The target is a response regulator transcription factor from Pedobacter.

Target sequence: MKQITILEDDVDIREICTYLFSEEGYLVNGFCDITSFNKADTMPDIFLLDIMLPDGDGREVCNKLKSDPRYSKIPIVMMSAHKDRSSAMNGCPADDFIEKPFDIDNMLKRIAKLVA

Starting binder: GEEKKDEDREEIKFETFLNLFEYLHEKLMEKGDLSPEIEEELEKLYDLVANGDYEKAIPLMKDILKKR

Structure prediction before any mutation:
């Protein structure tokens, strides 16, 4: 069973993602802020992280994970409300960037590709 | 200014739900799981989303997916 950790502060978007990935056969761990995400210290097969979070910038989380040998090989996908890829990607070594609002089938396929 | 920021977040959420509705409808059609009862629930889900009632939309979405 593949595992995904989701960091997304909007309860409705987090519930949508949780259900969709659960239906795809993932074990899902969802968090609403960086503090709870860090405390849980999960080791998934993939991270899905929002950039804008109530207690910080998800790109900093991505940088920390990629710098840590325990997590550096785990794929990371960032979610962003902006289409400006250069701004969203600035200083962020994520494996993919998905815009919000996202197309469901497209998101599921892109996540599956990275976990395969 | 500030009102525009809140509208953007609500617009993103609304459009995400519309994308979800399209996805669910397509998947149920592909599997032949689209019964009259499920069609009625999808209409209810669409109405809730169109009215911005996400608190009721999420539980209904989950019920529809469980029936697959």
């Amino acid at each position: 069973m593949k595992q995904i950790t989701i960091l997304e502060d909007d309860v409705d978007i987090r519930e949508i993602c949780t259900y969709l990935f659960s239906e795809e056969g993932y074990l899902v761990n969802g968090f609403c802020d960086i503090t709870s995400f860090n405390k849980a210290d999960t080791m998934p097969d993939i991270f899905l992280l929002d950039i804008m979070l109530p207690d910080g910038d998800g790109r900093e989380v991505c940088n920390k994970l990629k710098s840590d040998p325990r997590y550096s090989k785990i794929p990371i996908v960032m979610m962003s409300a902006h289409k400006d890829r250069s701004s969203a990607m600035n200083g962020c070594p994520a494996d993919d960037f998905i815009e919000k609002p996202f197309d469901i089938d497209n998101m599921l396929k892109r996540i599956a590709k990275l976990v395969a | 200014g500030e009102e525009k920021k809140d509208e953007d977040r609500e617009e993103i959420k609304f459009e995400t739900f519309l994308n979800l509705f399209e996805y669910l409808h397509e998947k149920l059609m592909e599997k032949g799981d689209l019964s009259p009862e499920i069609e009625e629930e999808l209409e209810k889900l669409y109405d809730l989303v169109a009215n911005g009632d996400y608190e009721k939309a999420i539980p209904l979405m989950k019920d529809i997916l469980k029936k697959r």

Every structure here is modelled, and every binding outcome is a prediction drawn from those models, not a measurement.

Q: What happens when the first step changes the binder's Tyr54 to Phe, in helix 3?

A: Predicted affinity holds steady. Without its hydroxyl, the ring settles against target Asp12, which it only grazed before, while binder Arg68 loses its salt bridge to target Glu23. The starting binder remains the template, the best design so far and the basis for the next step.

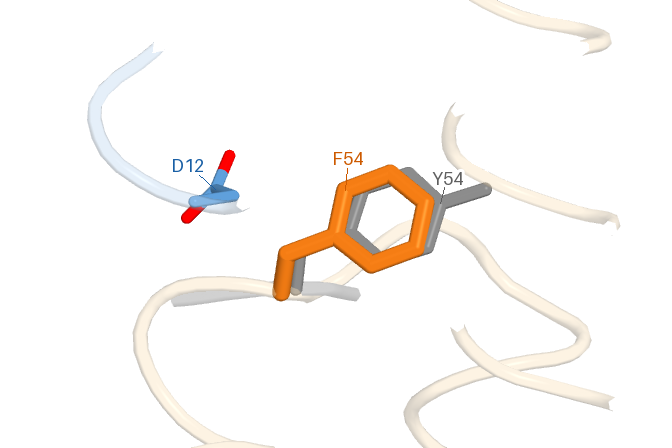
Tyr54 to Phe beside target Asp12, with the old side chain in gray, the new one in orange and the target in blue. In every panel, a dashed line is a polar contact in that particular model; the text counts only contacts that most of the models share.

Q: What if Tyr54 to Phe comes with Glu2 to Leu and Glu3 to Arg?

A: Again, predicted affinity hardly moves. Positions 2 and 3, at the start of helix 1, have no lasting contact with the target before or after, and this time Phe54 only brushes target Asp12.

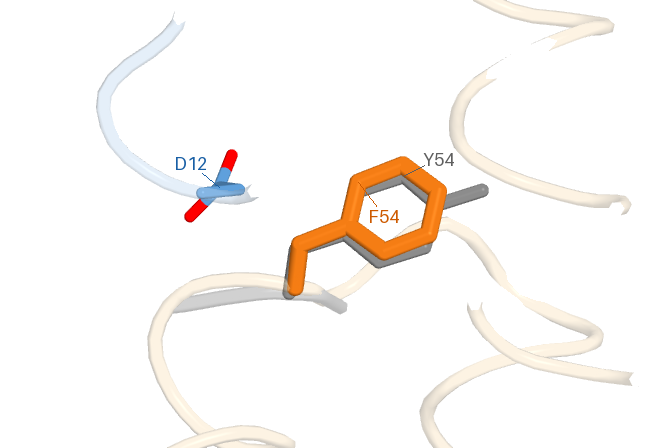
Tyr54 to Phe near target Asp12.

Q: How does the binder fare with Leu20 to Met in helix 1 and Arg68 to Lys at its tail?

A: Predicted affinity is about the same. Met20 keeps leucine's contacts with target Ile16 and Leu20 and also reaches Tyr19 and Ile104, while Lys68 gives up the salt bridge to target Glu23. A gain and a loss may cancel, or neither may matter much.

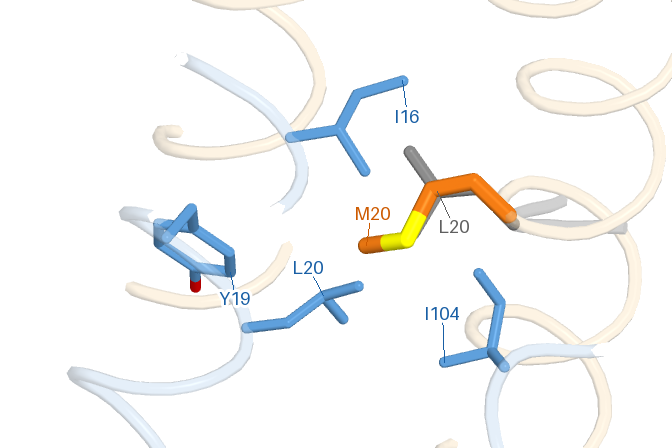
Binder Leu20 to Met among target Ile16, Tyr19, Leu20 and Ile104.

Q: What about changing the binder's Glu10 to Ala, Glu15 to Val and Lys66 to Ala?

A: These leave predicted affinity level. Val15 rests on target Pro101 as the glutamate did, so that contact seems not to need a charge. Positions 10 and 66 stay off the interface.

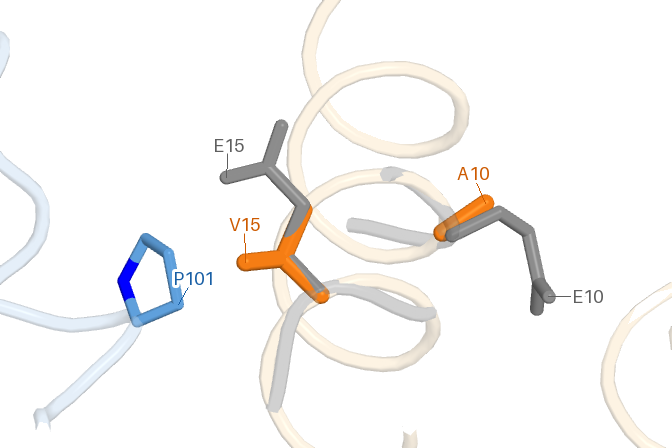
Binder Glu15 to Val and Glu10 to Ala, with target Pro101.

Q: What follows from Thr16 to Asp in helix 1 and Lys62 to Arg in helix 3?

A: Predicted affinity falls sharply, and the binder can no longer be placed reliably. Thr16 lay against target Phe102, and Lys62 paired with target Glu15. Arginine keeps the positive charge, so burying an aspartate beside an aromatic ring is the likelier cause, though the step does not separate them.

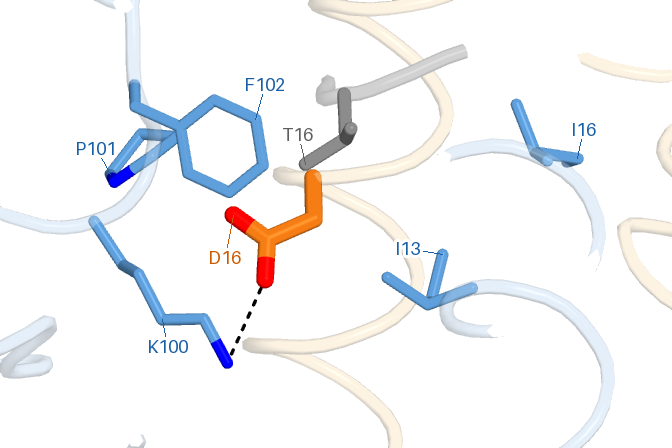
Thr16 to Asp, with target Ile13, Ile16, Lys100, Pro101 and Phe102.

Q: Suppose the binder takes Leu20 to Ala and Tyr54 to Met?

A: Predicted affinity falls. Ala20 touches target Ile16 and Ile104 but no longer reaches target Leu20, which binder Leu24 now contacts. Met54 has no stable partner. Alanine probably leaves this hydrophobic patch underfilled, although either change could contribute.

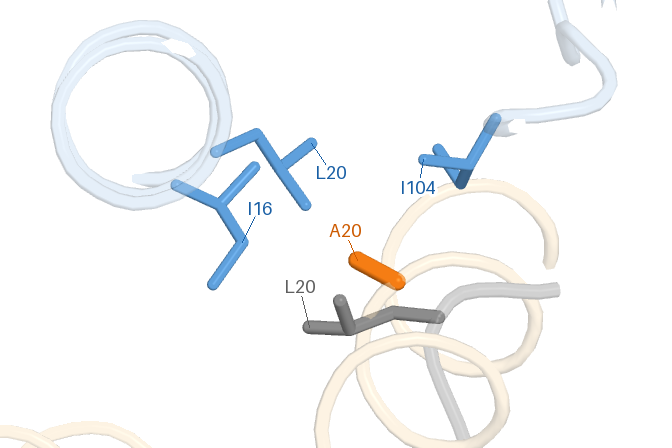
Binder Leu20 to Ala, facing target Ile16, Leu20 and Ile104.

Q: And binder Leu20 to His, on its own?

A: There is a steep fall in predicted affinity, with no trustworthy bound arrangement. Leucine sat against target Ile16 and Leu20. Histidine's ring nitrogens need hydrogen-bond partners that those side chains cannot offer, which plausibly explains the loss.

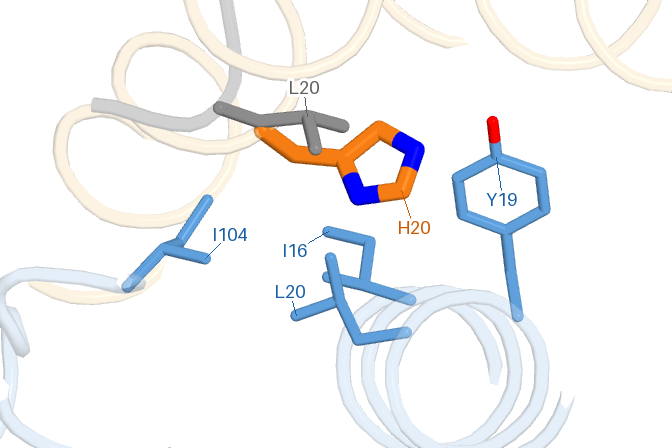
Binder Leu20 to His, with target Ile16, Tyr19, Leu20 and Ile104.

Q: What do Tyr23 to Pro and Lys62 to Pro do?

A: Predicted affinity falls a long way. Tyr23 spanned target Leu20, Ile104, Asp105 and Leu108, and proline keeps only Ile104. Position 62 trades target Glu15 and Tyr19 for Asp12 as the binder shifts. Proline lacks the backbone hydrogen that a helix relies on, so helices 1 and 3 may also be strained.

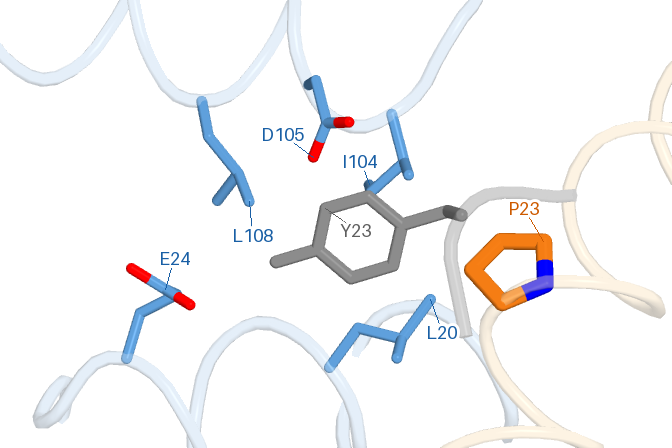
Tyr23 to Pro, with target Leu20, Glu24, Ile104, Asp105 and Leu108.

Q: How about binder Leu20 to Met alongside Ile58 to His and Lys66 to Arg?

A: With this set, predicted affinity falls. The binder repositions, and Met20 reaches further, to target Ile13, Cys17, Phe102 and Ile104. His58 swaps contact with target Glu15 for a hydrogen bond to Asp12, binder Lys13 loses its salt bridge to target Asp10, and Arg66 stays unengaged. Methionine was tolerated earlier, so suspicion leans toward His58.

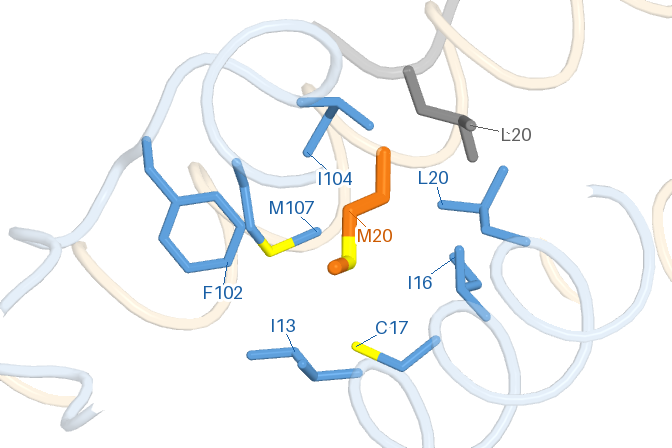
Binder Leu20 to Met amid target Ile13, Ile16, Cys17, Leu20, Phe102 and Ile104.

Q: What comes of Glu22 to Lys and Lys31 to Gln in helix 1, plus Glu55 to His in helix 3?

A: Predicted affinity rises, and all three changes enter the template. The contacts explain little: positions 22 and 31 hold on to nothing, and His55 just skims target Asp12. Nearby, binder Thr16 gains target Ile13, and Tyr54 closes on target Asp12. Removing glutamates may ease repulsion from an acidic target surface, but no single change can take the credit.

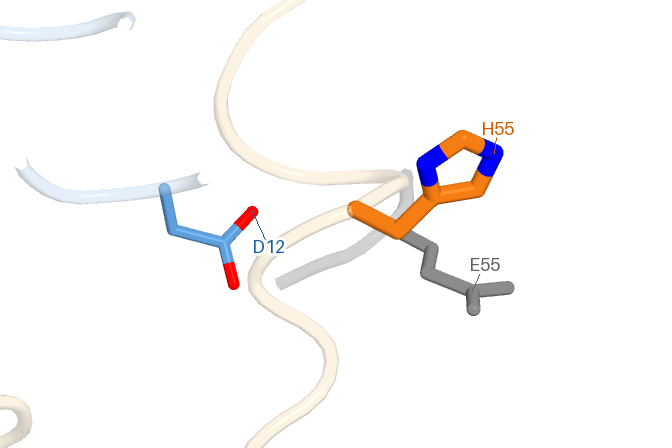
Glu55 to His near target Asp12.

Q: On this template, what does binder Leu20 to Met do alone?

A: Predicted affinity stays where it was. Leucine here touches target Ile16, Leu20 and Ile104, whereas methionine keeps only Ile16, which binder Met61 also picks up. Another sizeable nonpolar side chain seems acceptable but brings no advantage, and leucine stays.

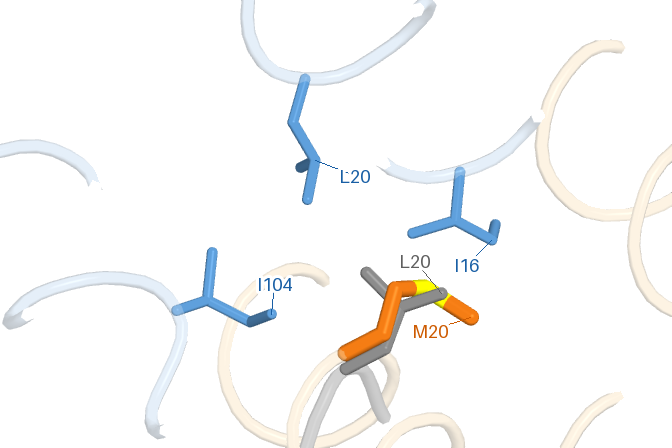
Binder Leu20 to Met beside target Ile16, Leu20 and Ile104.

Q: Where do Asn19 to Asp, Tyr54 to His and Lys62 to His lead?

A: To a large fall in predicted affinity. Asn19, in helix 1, hydrogen-bonded to the backbone of target Phe102. Asp19 bonds to the backbone of Ile104 instead and brings its negative charge close to target Asp103. His54 lets go of target Asp12, and His62 loses the salt bridge to target Glu15. Repulsion and weaker helix 3 contacts may share the blame.

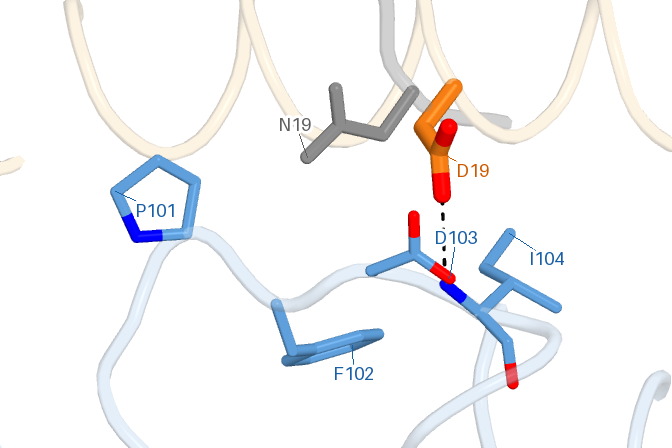
Asn19 to Asp, with target Pro101, Phe102, Asp103 and Ile104.

Q: What is the effect of Ile12 to Val in helix 1?

A: Predicted affinity is essentially unchanged. Valine is one carbon smaller but still lies against target Lys100 and Pro101, so that carbon appears dispensable. The template keeps isoleucine.

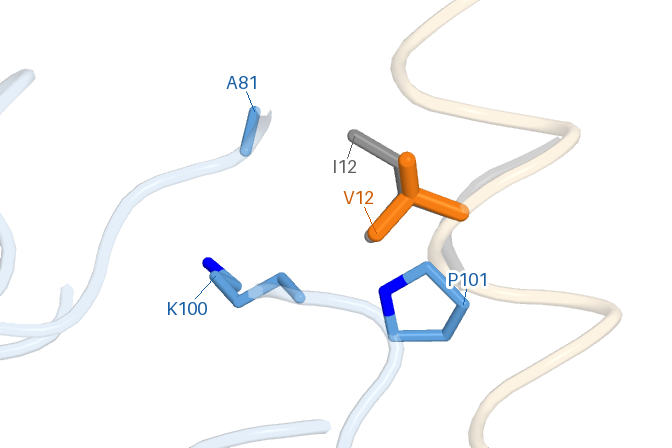
Ile12 to Val, with target Ala81, Lys100 and Pro101.

Q: What about Phe17 to Ile in helix 1, together with His55 to Leu?

A: Predicted affinity falls. Phe17 covered target Asp12 and Ile16, while isoleucine meets Asp12 and Ile13, and Leu55 finds no steady partner. The binder shifts, and helix 3 loses contacts with target Asp12, Glu15 and Tyr19. The ring's bulk may help seat both helices, though it is not tested alone.

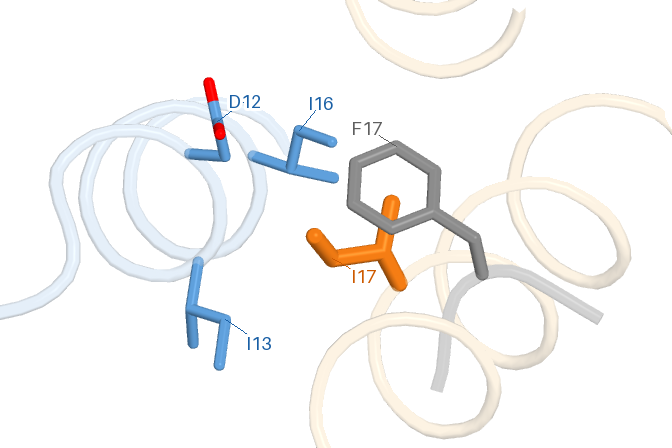
Phe17 to Ile, facing target Asp12, Ile13 and Ile16.

Q: How does Leu65 to Met, late in helix 3, turn out?

A: Predicted affinity rises, and Met65 joins the template. Both side chains lean on target Tyr19, and binder Lys62 even loses its salt bridge to target Glu15, so the contacts do not explain the gain. Flexible, sulfur-containing methionine may simply fit the aromatic ring better.

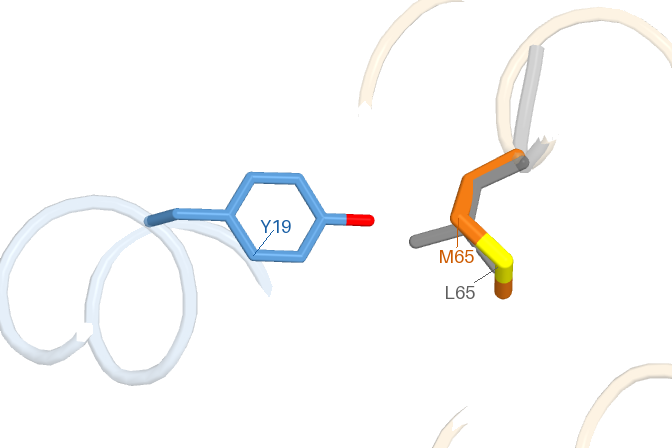
Leu65 to Met against target Tyr19.

Q: What happens with binder Leu20 to Asn?

A: Predicted affinity falls heavily. Asparagine leaves target Ile16 and Leu20 and hydrogen-bonds to the backbone of Phe102 and Ile104. The binder moves, and its Phe17 comes away from target Asp12 and Ile16. The new bonds apparently cannot repay the lost hydrophobic contact.

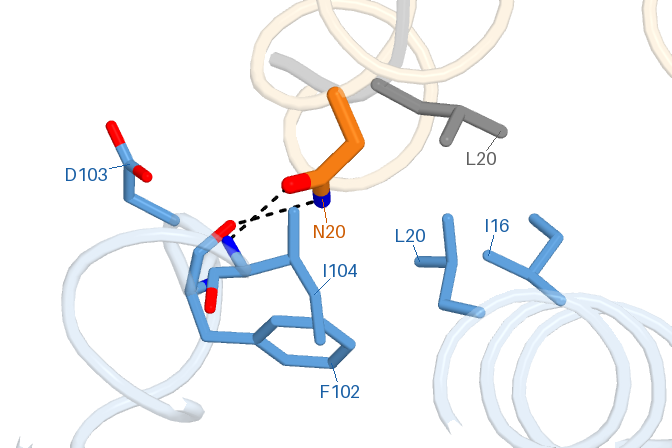
Binder Leu20 to Asn, with target Ile16, Leu20, Phe102, Asp103 and Ile104.

Q: And if the binder combines Thr16 to Glu, Leu20 to Ala and Ile58 to Arg?

A: The fall in predicted affinity is severe, and no dependable complex emerges. Thr16 touched target Ile13 and Phe102, and Ile58 lay along target Asp12 and Glu15. An acid at 16 and a small residue at 20 both echo earlier losses, but their effects cannot be separated from that of Arg58.

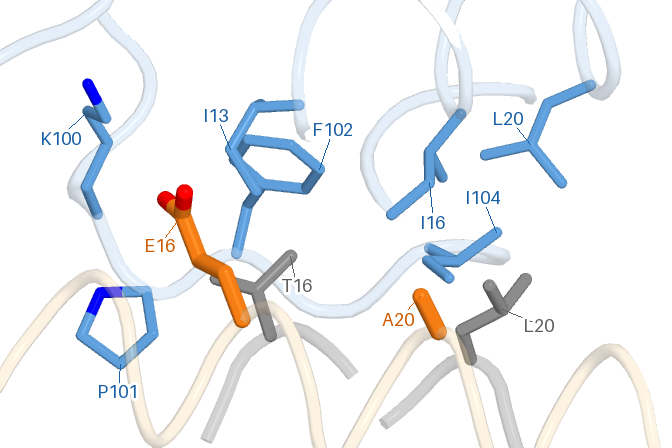
Binder Thr16 to Glu and Leu20 to Ala, with target Ile13, Ile16, Leu20, Phe102 and Ile104.

Q: What do Thr16 to Ile and Ile58 to Val bring?

A: Predicted affinity rises, and both changes are kept. Binder Ile16 holds on to target Phe102 and exchanges Ile13 for Pro101, while binder Lys13 now nestles against target Asp10 and Ile13. Val58 retains target Glu15 but not Asp12. Replacing threonine's hydroxyl with hydrocarbon plausibly suits this nonpolar spot, though Val58 may contribute too.

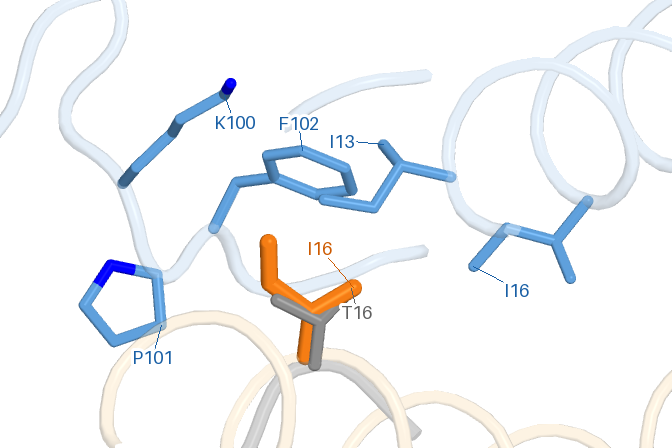
Thr16 to Ile, with target Ile13, Ile16, Lys100, Pro101 and Phe102.

That template is the best design overall, with predicted affinity far above the start. It carries Thr16 to Ile, Glu22 to Lys, Lys31 to Gln, Glu55 to His, Ile58 to Val and Leu65 to Met.

Final binder: GEEKKDEDREEIKFEIFLNLFKYLHEKLMEQGDLSPEIEEELEKLYDLVANGDYHKAVPLMKDIMKKR

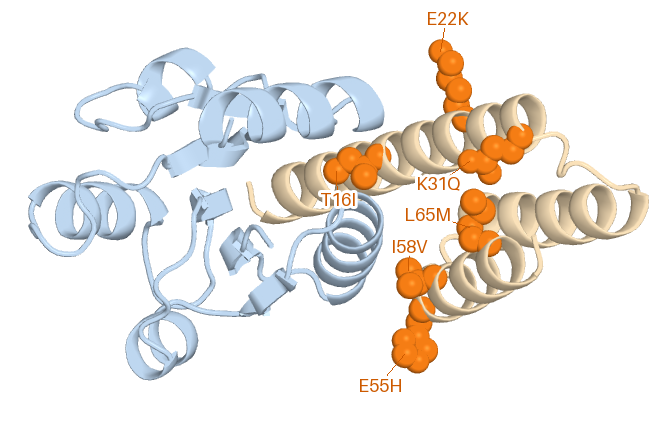
The final complex, with the target in pale blue, the binder in pale orange and side chains that differ from the start as orange spheres.

Against this target, the predictions favor a nonpolar face on helix 1. Binder position 20 needs a sizeable hydrophobic side chain, leucine or methionine, at the patch formed by target Ile16, Leu20 and Ile104. The best design has isoleucine at 16 against target Pro101 and Phe102, with aromatic rings at 17 and 23 covering the neighboring surface. Isoleucine and valine serve about equally at 12.

On helix 3, the predictions prefer methionine to leucine at 65, where it joins binder Met61 against target Tyr19. A compact nonpolar residue at 58 lies along target Glu15. Polar contacts surround this core: binder Asn19 hydrogen-bonds to the backbone of target Phe102, and binder Lys13 pairs with target Asp10 and Asp12. Binder Lys62 and Arg68 bridge to target Glu15 and Glu23 in the final model, though each bridge was lost in some step without a fall in predicted affinity. Fewer acids near the interface may also help.

The clearest thing to avoid is a polar residue such as histidine or asparagine at binder position 20. Evidence from combined changes, which is less certain, also argues against alanine there, acids at 16 or 19, histidine or arginine at 58, losing the ring at 17, and proline within the contacting helices.